# Refining an antibody against a HicA family toxin

The target was a HicA family addiction module toxin from the Parcubacteria group.

Target sequence: MSPKQKLLNARELTSLAKQVGFVLSRQKGSHMIFYHATGTRLTIPDHGSKPLHPKIVKRILKDIDDATTP

Starting antibody Fv, numbered sequentially along each chain: VH: QVHLVQSGSELKKPGASVKVSCKASGYISDINMLKWVRQAPGQGLEWMGWIIPKLGMLAYAQGFTGRFVFSLDTSVDTAFLEISSLKTEDTGIYYCATEDDDDDDDDSDEEVLGEVWGRGTLVTVSS VL: QSVLTQPPSASGTPGQSVNISCSGSSSNIRYHPVYWYQQLPGTAPKLLIYRDDERPSGVPDRFSGSKSDTSASLAISGLRSEDEADYYCATRQSGSAGYLFGGGTKLTVL

Here is the predicted structure of the unmutated complex.
Amino acid sequence: MSPKQKLLNARELTSLAKQVGFVLSRQKGSHMIFYHATGTRLTIPDHGSKPLHPKIVKRILKDIDDATTP
Amino acid sequence: QVHLVQSGSELKKPGASVKVSCKASGYISDINMLKWVRQAPGQGLEWMGWIIPKLGMLAYAQGFTGRFVFSLDTSVDTAFLEISSLKTEDTGIYYCATEDDDDDDDDSDEEVLGEVWGRGTLVTVSS
Amino acid sequence: QSVLTQPPSASGTPGQSVNISCSGSSSNIRYHPVYWYQQLPGTAPKLLIYRDDERPSGVPDRFSGSKSDTSASLAISGLRSEDEADYYCATRQSGSAGYLFGGGTKLTVL
């Protein structure tokens, strides 16, 4: 039994990214571009409190996980 | 789209220094990440490291933490690679490249990565 | 020491398909996104594939990437003579800010 897919917005994803060491580098249009000390890039589309499409959320969570993998 | 113009070929003796330049067509502070890559003659690509202009962050790959220095001069929108105490094995082509966005669709949530590479600077170290 | 291993050469005839392998480890390919680069003779490298299987704008879909555990593959279908080039895989190396490039594969189209 898979858990229900969680809908996340840009604010929630930004909080998770900052917790693991991502730093906002710049914003280009609606895209917030972060970097980790490993050089890993992360991009979060900023649409306010609107939940992001699950495919985009999955990609962002994967990039966060990749940056923190020892 | 930014493009990168690298300085011309250099001929140096062992023990000398060289400073390779990589000029951005726009503001270098708007570049997300600038990467340096070496290619010795007839050999593959070697990752040297990166600099993130907005954050003032940089890192050197293993093997490049000594004689190699990355820097920026935002007044001329140029990145530099300086190699000190040159050795014959430093002979090769030195590329700068930017990690960039495809910003054709600012409303898209999908990220489309692109990269822009300079044409390379040949550094020859010969006695 | 971490190494990305590619076959030193590959070949095919126009219209055929070829796969170029890239073998790594759990400290690189398994956990980190894989990139593929094309280097035509006398030119700078060009990004073909990022994040294992995604293409930048302008790269035709006859170039495709895949990854399974610690191994990655670049597939080129509908080979053309202009595909004759060196091909490199690349990924991050855990434990440092370092990337790794594979040793490169020289593709000949005959």

All structures and binding outcomes here were predicted, and none was checked by experiment.

## Variant 1

Heavy-chain K54D and D109L scored level with the parent, the starting antibody, which was kept. In CDR-H2, K54 had only grazed the target, whereas D54 formed a salt bridge with target R26. In CDR-H3, leucine replaced a hydrogen bond to target H47 with packing, stayed against I56 and left P45. Gains and losses may have cancelled.

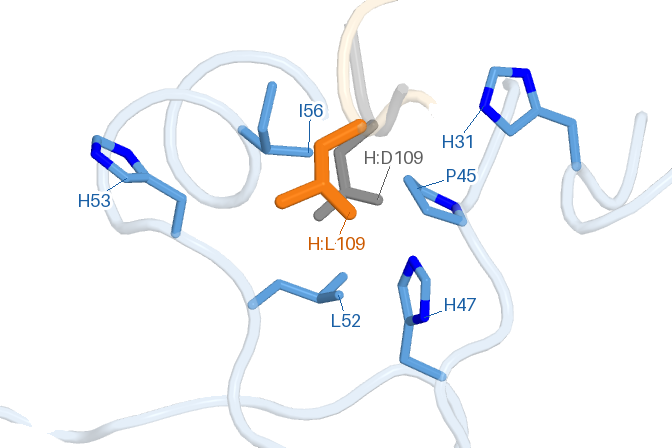
Heavy-chain D109L near target P45, H47 and I56, with the old side chain gray, the new one orange and target residues blue. Dashes in these pictures mark polar contacts in a single prediction; some don't hold up in repeat predictions, and the text doesn't count them.

## Variant 2

Heavy-chain L55Y and E111K, with light-chain Y31F, fell far behind in the prediction and were dropped. In the parent, L55 lay against target V23 and S25, Y31 rested on T69, and E111 formed salt bridges with R41 and R59. The variant could not be placed reliably on the target. Putting lysine among arginines was a plausible cause, though not an isolated one.

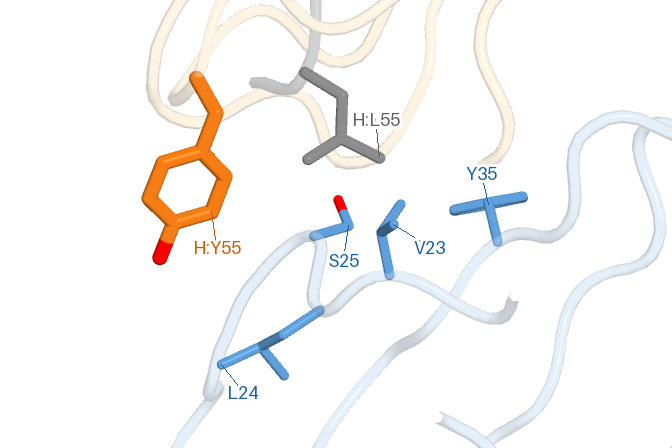
Heavy-chain L55Y near target V23, L24, S25 and Y35.

## Variant 3

With heavy-chain M33W and I52E and light-chain Y31R, predicted binding was much weaker, and the parent stayed. M33 and I52 had both lain against target Y35, and Y31 against T69. No dependable binding position emerged, but a bulky ring and a new charge may have disrupted the nonpolar contact around Y35.

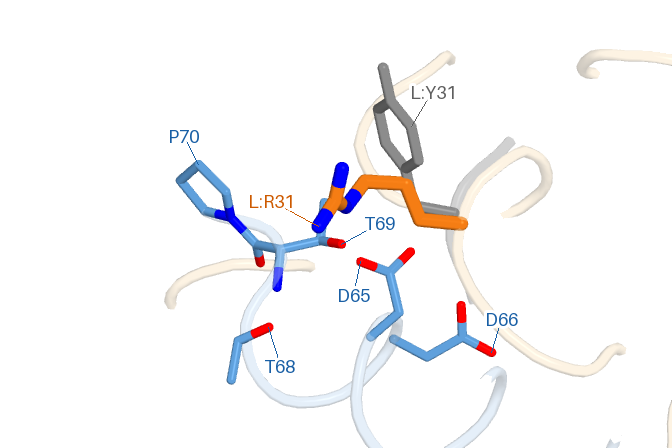
Light-chain Y31R near target D65, D66 and T69, with the variant laid onto the parent's pose.

## Variant 4

Heavy-chain N32D and D106E came out ahead in the prediction, and this variant became the parent. In CDR-H1, N32 had hydrogen-bonded to target R26 and rested on I33 and Y35. Aspartate, similar in shape but negatively charged, kept that packing and formed salt bridges with both R26 and R41. Meanwhile, heavy-chain D101 lost its salt bridge to R41, and E111 lost the one to R59. Position 106 hardly engaged the target in either form, making N32D the likelier contributor.

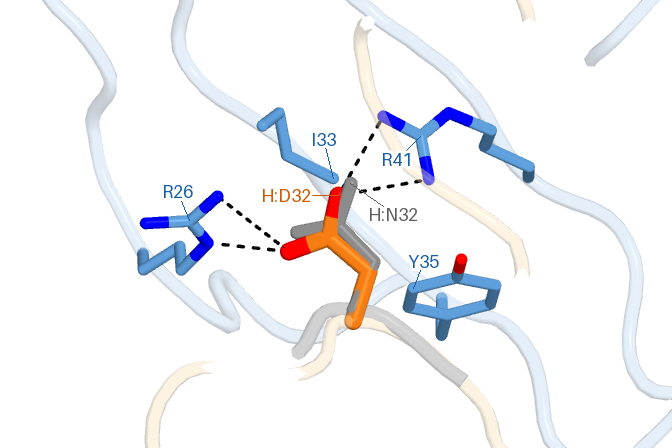
Heavy-chain N32D among target R26, I33, Y35 and R41.

## Variant 5

Heavy-chain M33A with light-chain P33Y scored far below the parent and was discarded. Methionine had covered target Y35 and G39, but alanine scarcely reached Y35. In CDR-L1, proline had rested on target D66, while tyrosine found no lasting partner. The antibody shifted, and heavy-chain W50 left target A37. Lost packing on both chains may have loosened the fit.

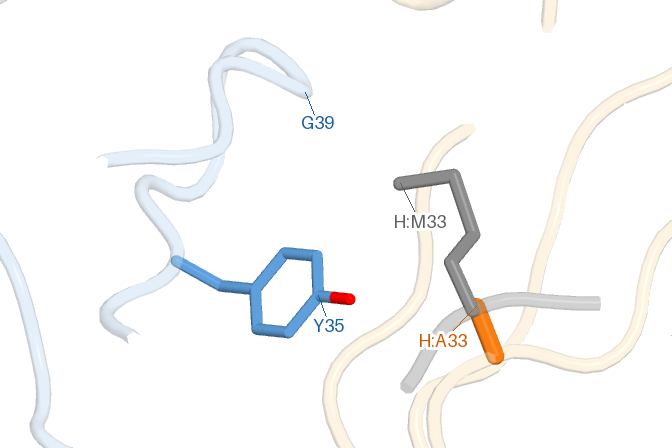
Heavy-chain M33A beside target Y35 and G39.

## Variant 6

Heavy-chain M33A and light-chain S94N underperformed by a wide margin in silico and were not kept. Alanine again made little contact with target Y35, and the antibody again moved. In CDR-L3, S94 had hydrogen-bonded to the backbone of target P70, whereas N94 bonded to D66. The recurring shift cast suspicion on M33A, although it was not tested alone.

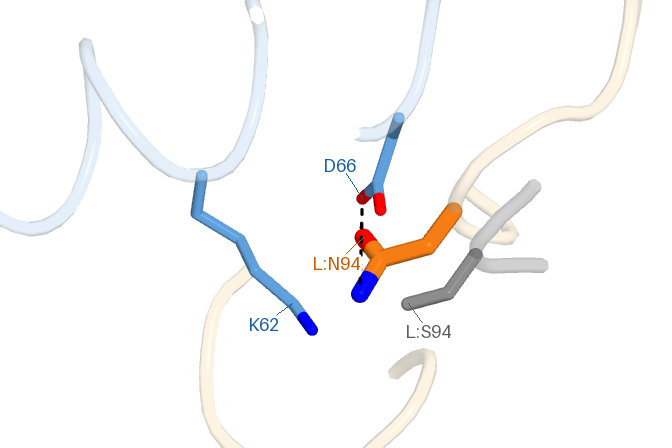
Light-chain S94N near target K62 and D66, with the parent laid onto the new pose.

## Variant 7

Heavy-chain D30V and D32E, together with light-chain E54K, weakened predicted binding, so the parent remained. Position 30 only brushed target R26 before and after, and light-chain position 54 had no stable contact. E32 kept the salt bridge to R26 and hydrogen-bonded to S25, but lost R41, which paired with heavy-chain E99 and D101 instead. Since glutamate preserved the charge, aspartate's shorter reach may have suited this site better.

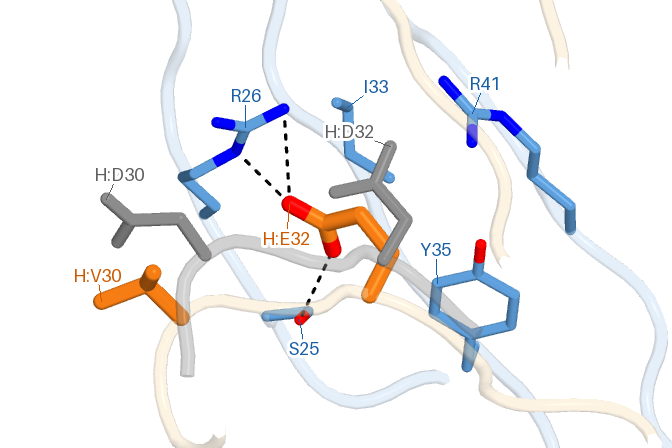
Heavy-chain D32E and D30V near target S25, R26, I33, Y35 and R41.

## Variant 8

Heavy-chain M33A paired with light-chain A97P was predicted to be harmless, but did not displace the parent. This time alanine stayed against target Y35, losing only G39. In CDR-L3, A97 had skimmed target A37 and T38. Proline settled onto T38, and neighboring G98 formed a backbone hydrogen bond with it. That grip may have offset the smaller heavy-chain residue, so methionine was not indispensable.

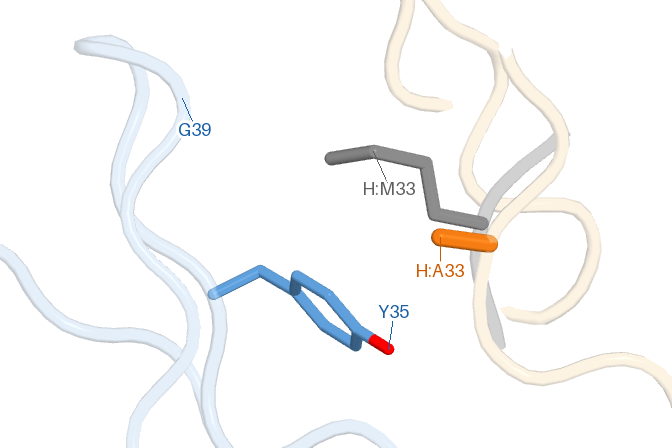
Heavy-chain M33A next to target Y35 and G39.

## Variant 9

Light-chain Y31F and R92K left predicted binding essentially unchanged and were not adopted. Phenylalanine rested on target T69 as tyrosine had, suggesting that the hydroxyl mattered little and that Y31F was not the main problem in variant 2. In CDR-L3, R92 had lain against target T38 and hydrogen-bonded to the D66 backbone. Lysine bonded to T38 and T40 instead, apparently an even exchange.

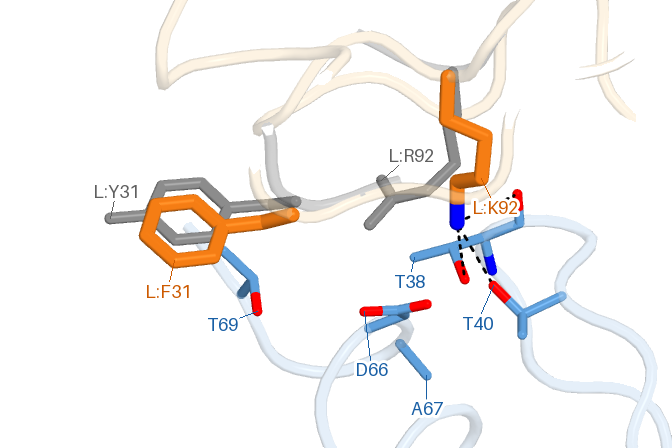
Light-chain R92K and Y31F near target T38, T40, D66 and T69.

## Variant 10

Heavy-chain E111K with light-chain R51Y and Y99E came out behind in the prediction and was set aside. K111 still touched target T43, but lost glutamate's hydrogen bond to it and the salt bridge to R41. In CDR-L2, tyrosine reduced arginine's salt bridge with target D63 to a hydrogen bond and packing. Position 99 made little contact either way. The lost charge pairs offered the simplest explanation.

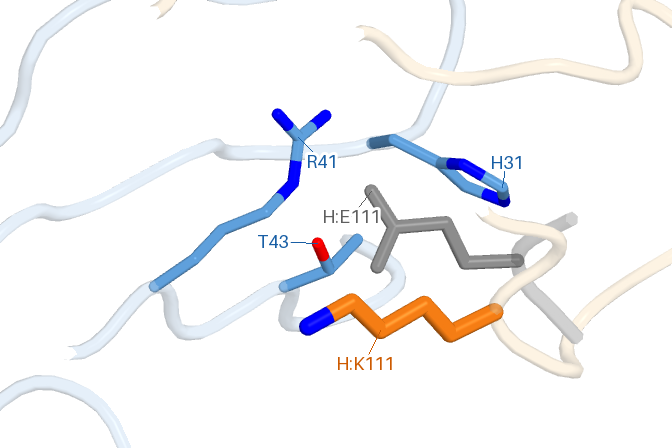
Heavy-chain E111K near target H31, R41 and T43.

## Variant 11

Heavy-chain S108T and light-chain R92K scored about the same as the parent, which was retained. Position 108 in CDR-H3 hydrogen-bonded to target H31 through its backbone, which threonine could do as well as serine. K92 again traded the target's D66 backbone for bonds to T38 and T40.

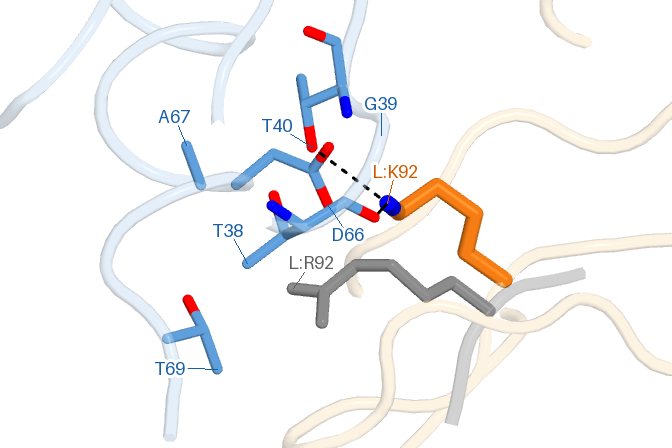
Light-chain R92K near target T38, T40 and D66.

## Variant 12

Light-chain Y31H and S94D made no clear difference in silico and were not carried forward. Histidine supplied another flat ring against target T69. Aspartate gave up serine's hydrogen bond to the target P70 backbone but stayed against that residue. This edge of the interface appeared tolerant.

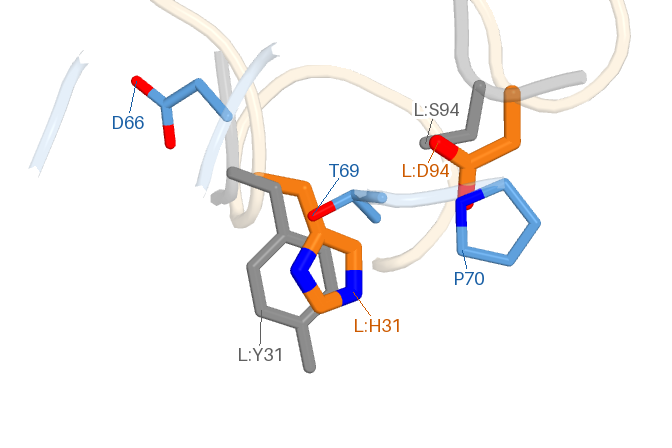
Light-chain Y31H and S94D near target D66, T69 and P70.

## Variant 13

Heavy-chain M33A and K54N, plus light-chain R30G, were predicted to be harmful together, and the parent stood. A33 kept target Y35 but lost G39, and N54 largely gave up lysine's packing against R26. Light-chain position 30 had no lasting contact, though neighboring Y31 gained bonds to target K62 and D65. Those gains apparently did not compensate for heavy-chain losses, which extended to target A37, T43 and H47.

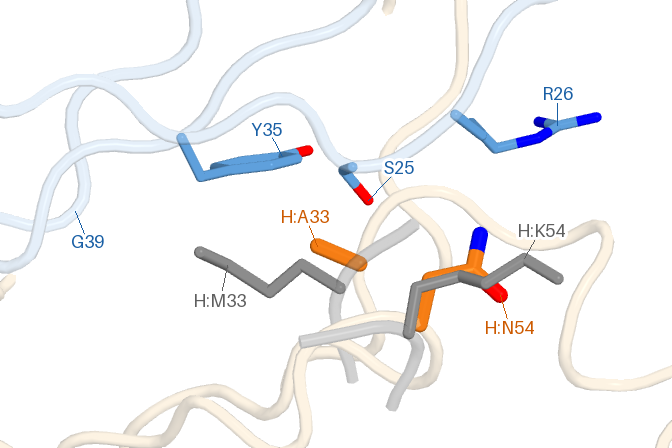
Heavy-chain M33A and K54N near target S25, R26, Y35 and G39.

## Variant 14

Heavy-chain L55H and D109L with light-chain G95V scored well below the parent and were rejected. Histidine replaced leucine's nonpolar contact with target V23 by hydrogen bonds to the L24 and S25 backbone. L109 lost the hydrogen bond to target H47 but lay against P45, H47 and I56, while V95 lost glycine's faint contact with P70. Because variant 1 had tolerated D109L, L55H was a stronger suspect, although the contacts did not explain so large a drop.

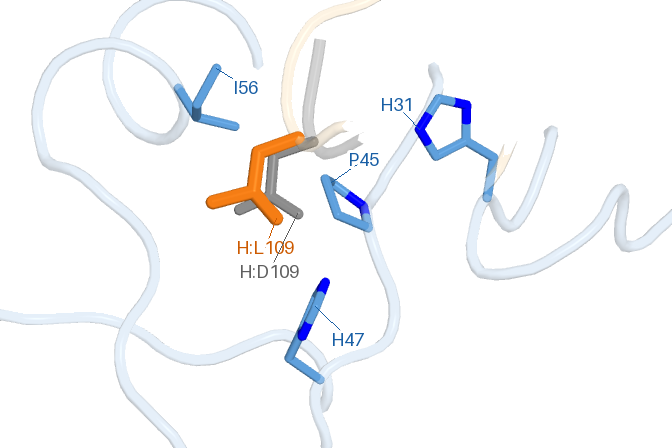
Heavy-chain D109L near target H31, P45, H47 and I56.

## Variant 15

Heavy-chain D100F with light-chain P33W and A97P outperformed the parent in silico and replaced it. Where P33 had touched only target D66, tryptophan spread along the helix over K62 and D66, hydrogen-bonding to D63 and, through its backbone, to D66. In CDR-H3, F100 surrendered a salt bridge to target R26 and only grazed R41, while neighboring E99 gained a salt bridge to R41. P97, like alanine, just skimmed target A37 and T38. Tryptophan's broad ring and hydrogen-bond donor made it the likeliest contributor, but no variant isolated it.

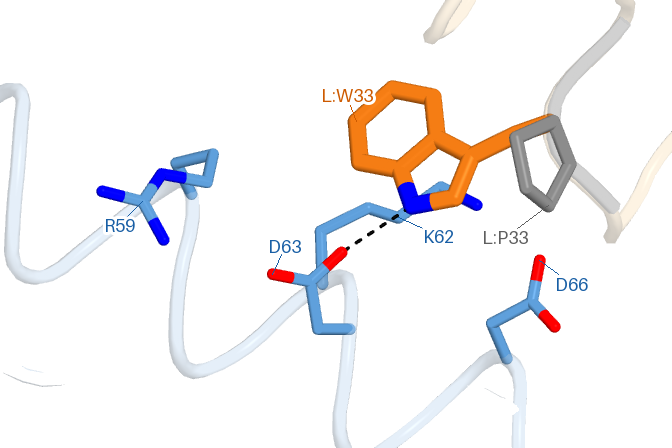
Light-chain P33W beside target R59, K62, D63 and D66.

## The resulting antibody

Variant 15 was the best overall, carrying heavy-chain N32D, D100F and D106E and light-chain P33W and A97P. Its predicted binding was stronger than the starting antibody's, with moderate confidence in the modelled interface.

Final sequence: VH: QVHLVQSGSELKKPGASVKVSCKASGYISDIDMLKWVRQAPGQGLEWMGWIIPKLGMLAYAQGFTGRFVFSLDTSVDTAFLEISSLKTEDTGIYYCATEFDDDDDEDSDEEVLGEVWGRGTLVTVSS VL: QSVLTQPPSASGTPGQSVNISCSGSSSNIRYHWVYWYQQLPGTAPKLLIYRDDERPSGVPDRFSGSKSDTSASLAISGLRSEDEADYYCATRQSGSPGYLFGGGTKLTVL

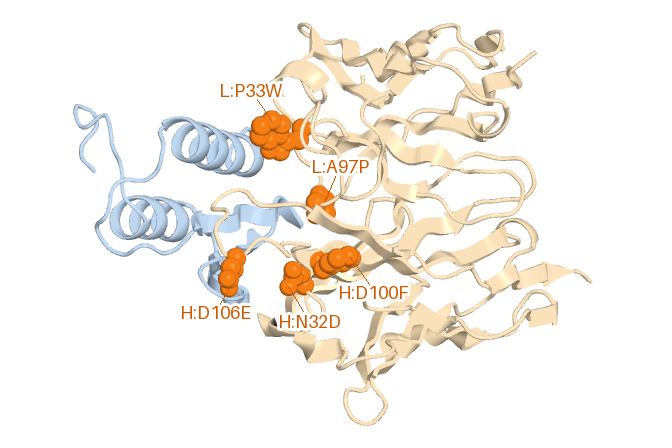
The final complex, with the target pale blue, the antibody pale orange and the side chains that differed from the start as orange spheres.

## What this target wants from a binder

On the target's strands, the predictions favored well-placed acids: aspartate at heavy-chain 32 between target R26 and R41, and glutamate at heavy-chain 99 and 111 near R41. Beside them, the best model kept nonpolar heavy-chain M33, W50, I52, L55 and M57 over target V23, Y35, A37 and G39.

Along the target's helix, they favored light-chain W33 against K62 and D66, with R51 pairing with D63. There was more latitude at light-chain 31 (tyrosine, phenylalanine or histidine), light-chain 92 (arginine or lysine) and heavy-chain 108 (serine or threonine).

The predictions argued against lysine at heavy-chain 111, a longer acid at 32, tyrosine or histidine at 55, and added bulk or charge at 33 and 52. Alanine at heavy-chain 33 was tolerated only alongside light-chain A97P. Every mutation was tested in combination, so these preferences remained inferences.